# A minibinder against a *Chitinophaga* response regulator

The target was a DNA-binding NarL/FixJ family response regulator from *Chitinophaga*, possibly a single domain of it.

Target sequence: MQIKLAIADGHPMILNGIKAMLAPEQHIQIRHTCTSAPALFEALYTDGADVLLLDIRLDAANSVTVCKQIKKLYPALQIIVLSDISETYHIRQLIRAGVSGFLLKSADQEALTAAINTVFAGRQYFDQQLQQLALQEMVMGKKRAHNDGLLTKREEEILTLIADEFSNQEIADRLFISLRTVETHRLKIVQKLAVRNTAGLVKEAMRRGLAE

Starting binder: SNIVDKLAEFLDDLGITGKDLLDMLKIAEPKIVVEVLVKEYEEEYGEEVEEYDVDEAIEFLFEEAAKRLRRDYADDPEKAEEYLKELEEQRKNR

All structures were model-generated, and every binding effect was predicted from them rather than measured.

## The binder's helical face

Our calculations indicated that Met24Ala + Val33Arg disfavored complex formation relative to the starting binder, the initial reference. Met24, in helix 2, had packed against target Leu135 and Met138, which alanine hardly reached. Arg33, in helix 3, still lay against Leu135, as valine had. Lost nonpolar cover or a charge beside leucine could have been responsible.

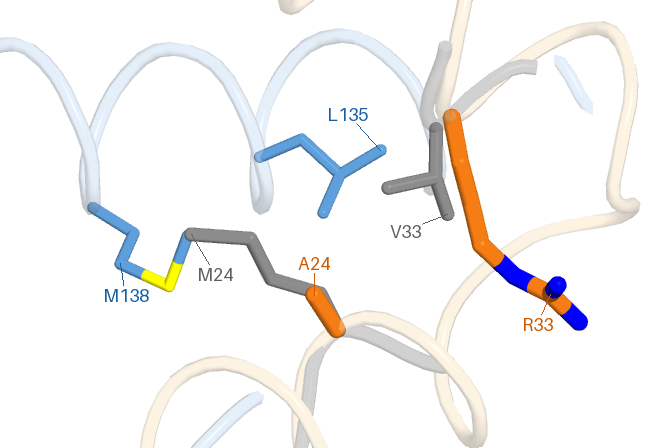
Met24Ala + Val33Arg beside target Leu135 and Met138, with old side chains gray, new ones orange and target residues blue. Dashes in these pictures mark polar contacts in a single prediction; the text goes by what most predictions agree on, which may be fewer bonds.

When Glu43Leu + Glu47Ser was modeled, the complex was essentially unaffected, and the reference was retained. Position 43, in helix 3, only grazed target Lys143 with either side chain. Loop residue 47 gave up its hydrogen bond to target Thr181, and binder Tyr45 left target His185, suggesting that these contacts mattered little.

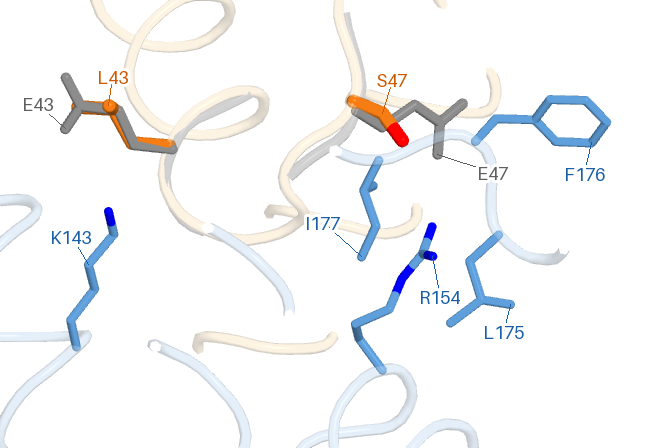
Glu43Leu + Glu47Ser with target Lys143, Arg154, Leu175, Phe176 and Ile177.

With Glu40Trp + Glu44His, binding was expected to decrease relative to the reference. These helix 3 glutamates had formed salt bridges to target Lys143 and Lys188, respectively, and Glu40 had also made a backbone hydrogen bond with Lys143. Tryptophan packed on target Gln136 and Val139, while histidine scarcely met Lys143. Aromatic packing apparently could not replace the charge pairing.

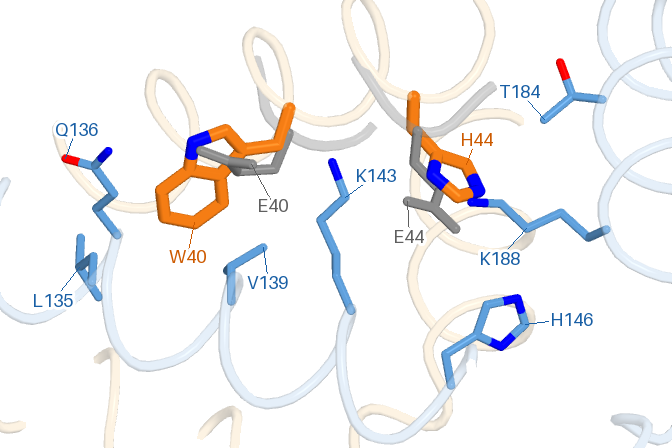
Glu40Trp + Glu44His with target Gln136, Val139, Lys143 and Lys188.

Relative to the reference, Leu14Phe + Tyr45His was predicted to bind about the same, and it was not adopted. In helix 1, phenylalanine rested on target Lys143 and His146, as leucine had. His45, in helix 3, lost most of tyrosine's packing on target Thr181 and His185. Both sites seemed tolerant, although opposing effects might have canceled.

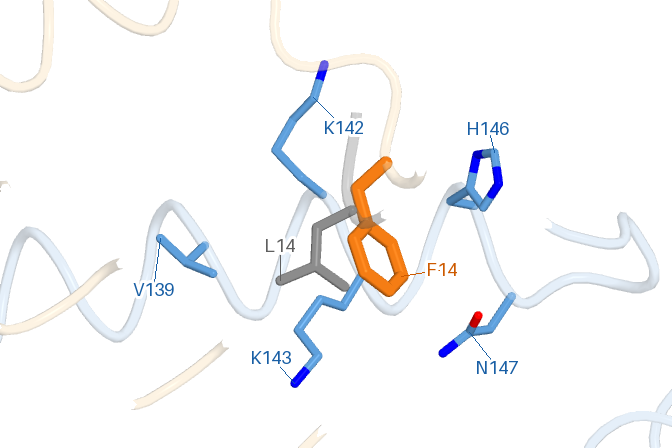
Leu14Phe with target Lys142, Lys143 and His146.

## The two ends of helix 3

The Ala28Arg + Glu44Leu mutant was expected to bind far more weakly than the reference. Ala28, in the loop before helix 3, had packed on target Gln131 and Leu135, while Glu44 had lain against target Lys143 and paired with Lys188. The mutant yielded no reliable binding arrangement, so crowding at 28 and charge loss at 44 remained conjectures.

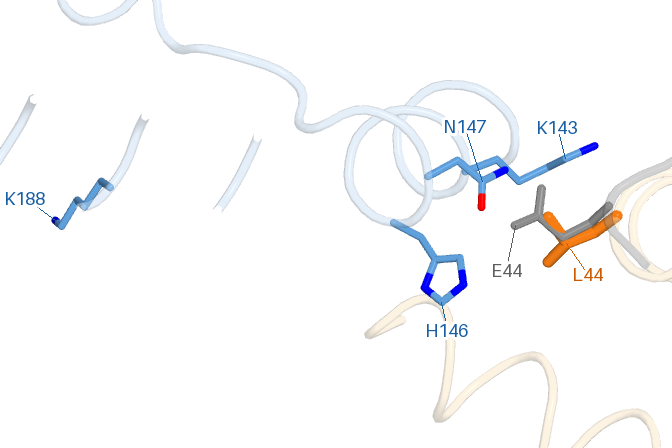
Glu44Leu with target Lys143, His146 and Lys188.

Calculations indicated that Ala28Asn + Glu47Leu strongly disfavored complex formation. Again the binder could not be placed with confidence. Leucine could not supply Glu47's hydrogen bond to target Thr181, but that bond had seemed dispensable in the serine mutant. Suspicion therefore fell on the larger, polar residue at 28, though leucine might have carried its own cost.

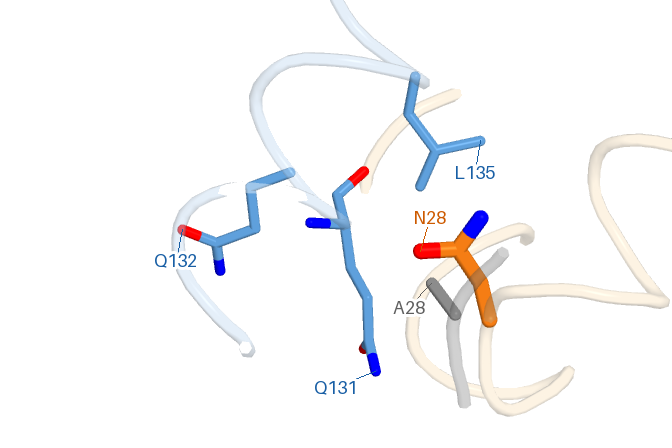
Ala28Asn with target Gln131, Gln132 and Leu135.

When Asp20Tyr + Ala28Gly was modeled, the complex was stabilized, and this mutant became the reference. In helix 2, Asp20 had formed salt bridges to target Arg92 and Lys142. Tyrosine instead packed against both and against Met138, hydrogen-bonding to that methionine's backbone. Gly28 made only glancing contact with target Gln131 and Leu135. The added packing or a more adaptable loop could have helped.

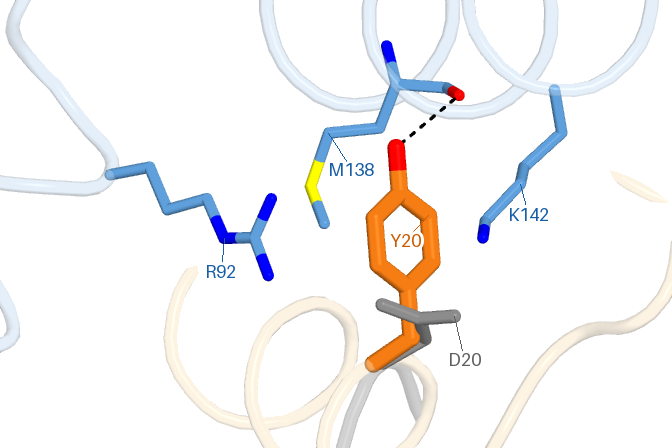
Asp20Tyr with target Arg92, Met138 and Lys142.

With Tyr45Pro + Gly46Phe, binding was expected to fall far below that of the new reference. Tyr45 had packed on target Arg154 and His185, with a backbone hydrogen bond to the latter, while Gly46 had brushed Thr181. Neither replacement held a steady contact. The binder shifted, and its Asp23 lost a salt bridge to target Arg96. Since His45 had been tolerated, the likelier cause was backbone strain from placing proline at the helix end and replacing the adjoining loop's glycine.

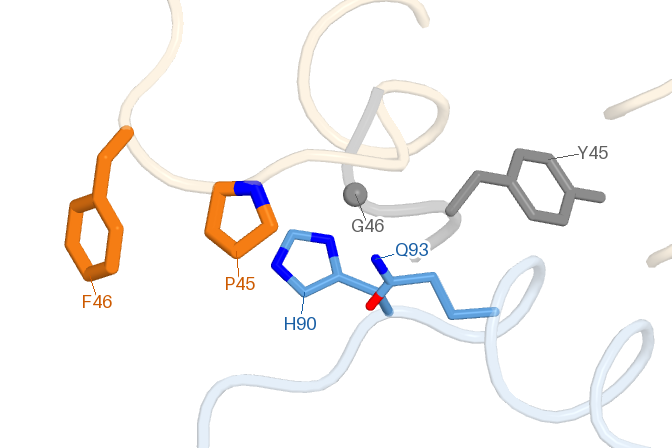
Tyr45Pro + Gly46Phe with target His90 and Gln93.

## Helix 2 and its surroundings

Relative to the reference, Ile16Phe + Tyr20Asp was predicted to bind better, and it was carried forward with Gly28. In the loop before helix 2, Ile16 had packed on target Lys142, and phenylalanine reached Val139 as well. Restored Asp20 exchanged tyrosine's Met138 contacts for salt bridges to target Arg92 and Lys142, while binder Gly15 gained a backbone hydrogen bond with Lys142. Ring and carboxylate plausibly suited the lysine's hydrocarbon stem and charged tip, respectively.

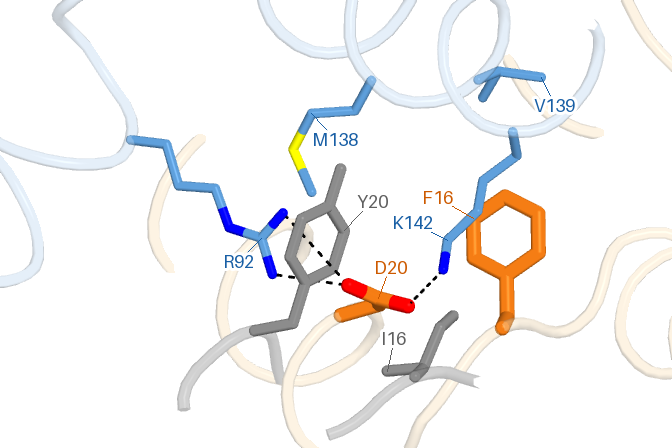
Ile16Phe + Tyr20Asp with target Arg92, Met138, Val139 and Lys142.

The Lys26Arg + Glu40Lys mutant showed weaker predicted binding than this reference. In helix 2, Arg26 behaved like lysine, packing on target Ile95 with its positive charge near Arg96. Lys40 packed on target Gln136 and Val139 but lost the salt bridge and hydrogen bond with Lys143. Together with the tryptophan mutant, this suggested a preference for an acid at 40.

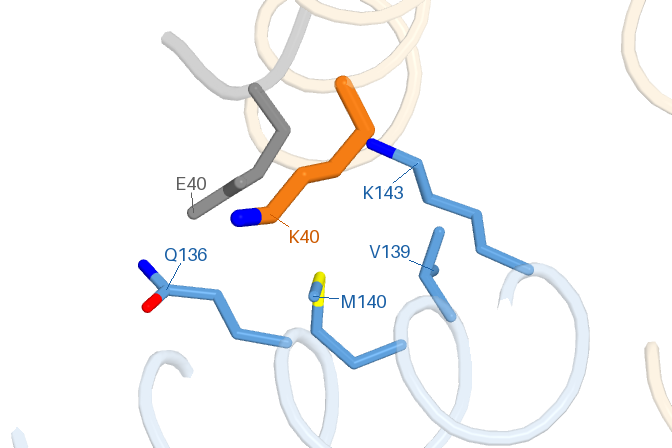
Glu40Lys with target Gln136, Val139, Met140 and Lys143.

Our calculations indicated that Gly28Arg + Glu43Arg greatly disfavored complex formation. Arg43 remained marginal to target Lys143, whereas Arg28 added packing on target Gln131 and Leu135 and a hydrogen bond to Gln131. Elsewhere, binder Asp23 lost its salt bridge to target Arg92, and binder Lys26 left Ile95. The local gains may have come at the price of unseating helix 2, and extra positive charge may have been unwelcome on this basic surface.

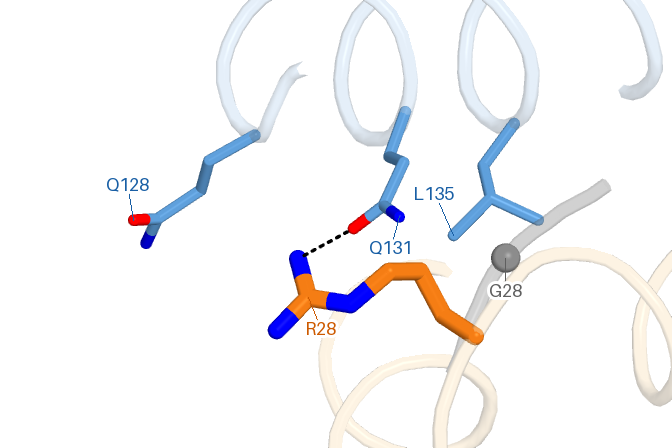
Gly28Arg with target Gln128, Gln131 and Leu135.

When Leu22Ser + Leu37Asn was modeled, the complex was destabilized. Leu22, in helix 2, and Leu37, in helix 3, had only skimmed target Arg96 and Val139, respectively. Serine lost that contact and asparagine remained marginal, which explained little. The leucines may instead have supported the binder's fold, since its Asp23 also stopped packing on target Arg92 and its Glu86 lost a salt bridge to Arg96.

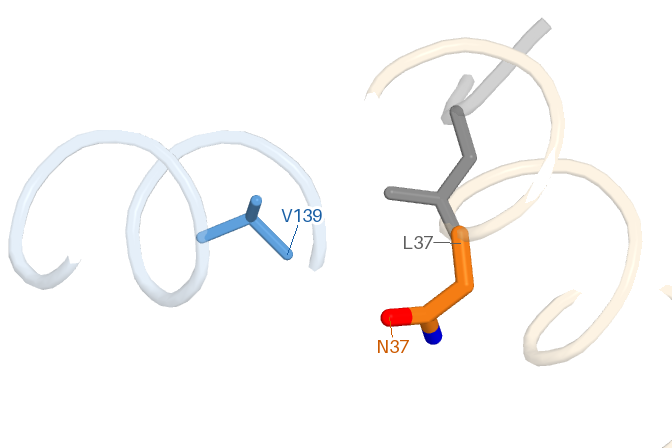
Leu37Asn with target Val139.

With Ile27Leu + Gly28Ala, binding was expected to drop sharply relative to the reference. Ile27, at the end of helix 2, had nestled among target Ile91, Arg92, Ile95 and Leu135. Leucine kept Leu135 but otherwise moved to Gln124, Phe126 and Ala134, while Ala28 regained its original packing. Binder Asp20 and Asp23 both lost salt bridges to target Arg92. Because the starting binder had accommodated Ala28, leucine's different branching was a plausible cause, although it was not tested alone.

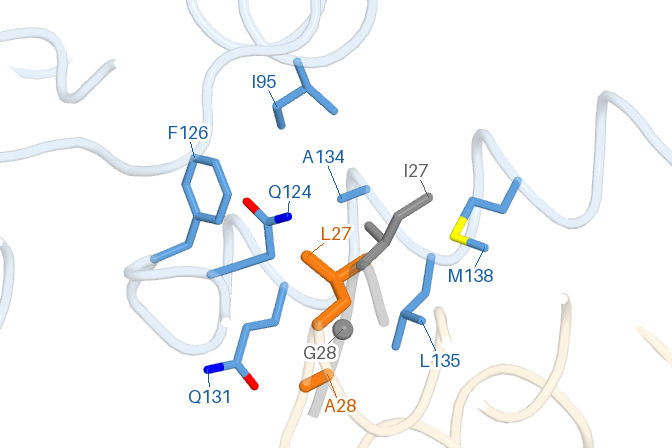
Ile27Leu + Gly28Ala with target Ile95, Gln124, Phe126, Ala134 and Leu135.

## Around target Arg96 and Lys142

Relative to the reference, Asp13Ser + Lys26Met was predicted to bind better, and both mutations were adopted. In helix 1, Ser13 kept aspartate's backbone hydrogen bond with target His146 but lost a hydrogen bond to Thr152. Met26 preserved lysine's packing on target Ile95 without placing a positive charge near Arg96. Relief of that repulsion was a reasonable explanation, though serine's contribution could not be separated.

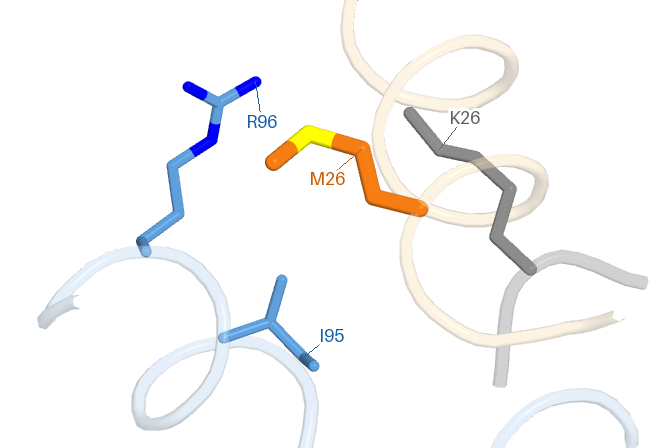
Lys26Met with target Ile95 and Arg96.

The Phe16Asp + Glu29Thr mutant was expected to bind more weakly than the updated reference. Loop residue 29 kept its backbone hydrogen bond with target Gln131. Asp16, however, gave up the ring's packing on target Val139 and hardly touched Lys142, and binder Gly15 lost its hydrogen bond with that lysine. Even beside a cation, this position appeared to need nonpolar bulk more than charge.

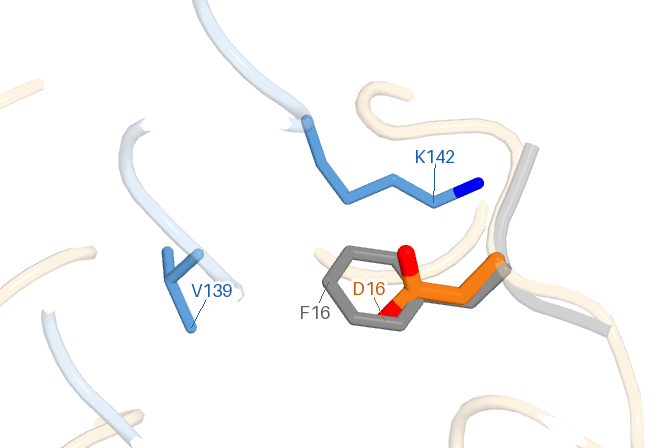
Phe16Asp with target Val139 and Lys142.

Calculations indicated that Phe16Ile + Asp20Asn strongly disfavored complex formation. Ile16 lost target Val139 and only grazed Lys142. Neutral Asn20 replaced the salt bridges to target Arg92 and Lys142 with a hydrogen bond to Lys142, and the Gly15 bond disappeared again. Ile16 had previously accompanied Asp20 or Tyr20, so asparagine, offering neither charge nor broad packing, may have compounded the loss of the ring.

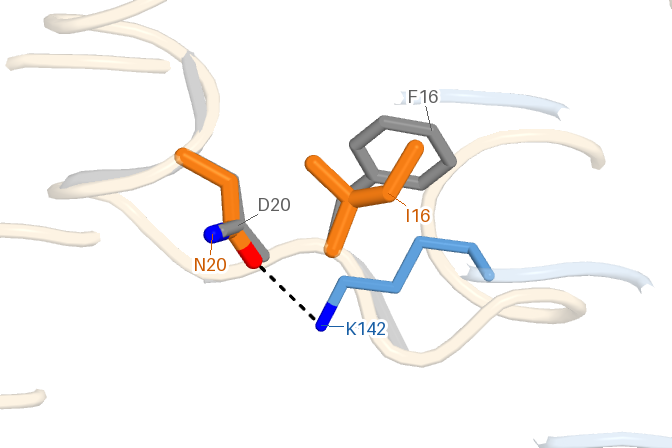
Phe16Ile + Asp20Asn with target Lys142.

## What the target favored

The best design carried Asp13Ser + Ile16Phe + Lys26Met + Ala28Gly. It was predicted to bind far better than the starting binder, through a confidently modeled interface.

Final binder: SNIVDKLAEFLDSLGFTGKDLLDMLMIGEPKIVVEVLVKEYEEEYGEEVEEYDVDEAIEFLFEEAAKRLRRDYADDPEKAEEYLKELEEQRKNR

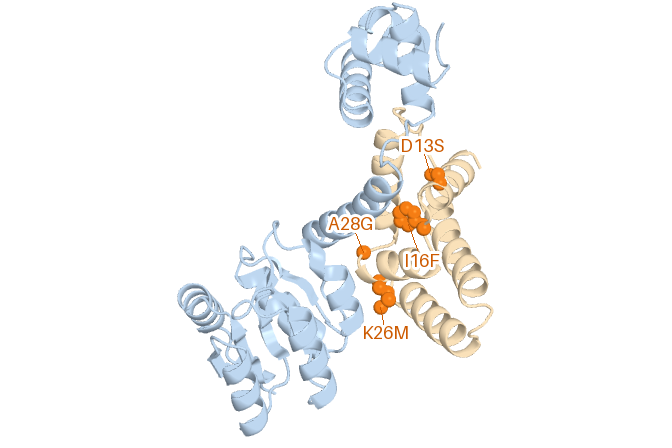
The final complex, with the target pale blue, the binder pale orange and side chains differing from the start as orange spheres.

Mutations always came in pairs, so individual preferences remained inferences. The predictions favored a nonpolar center, with binder Met24, Ile27, Val33 and Val36 around target Leu135, Met26 on target Ile95, and Phe16 across target Val139 and Lys142. They favored acids facing the surrounding basic residues: binder Asp20 for Arg92 and Lys142, Asp23 for Arg92 and Arg96, and Glu40 for Lys143. Position 28 fared best small, preferably as glycine.

The predictions argued against bulk at binder position 28, leucine at 27, positive charge at 26 or 40, and polar replacements for Phe16, Leu22 or Leu37. They also disfavored asparagine at 20 and backbone restrictions where helix 3 turned into its following loop.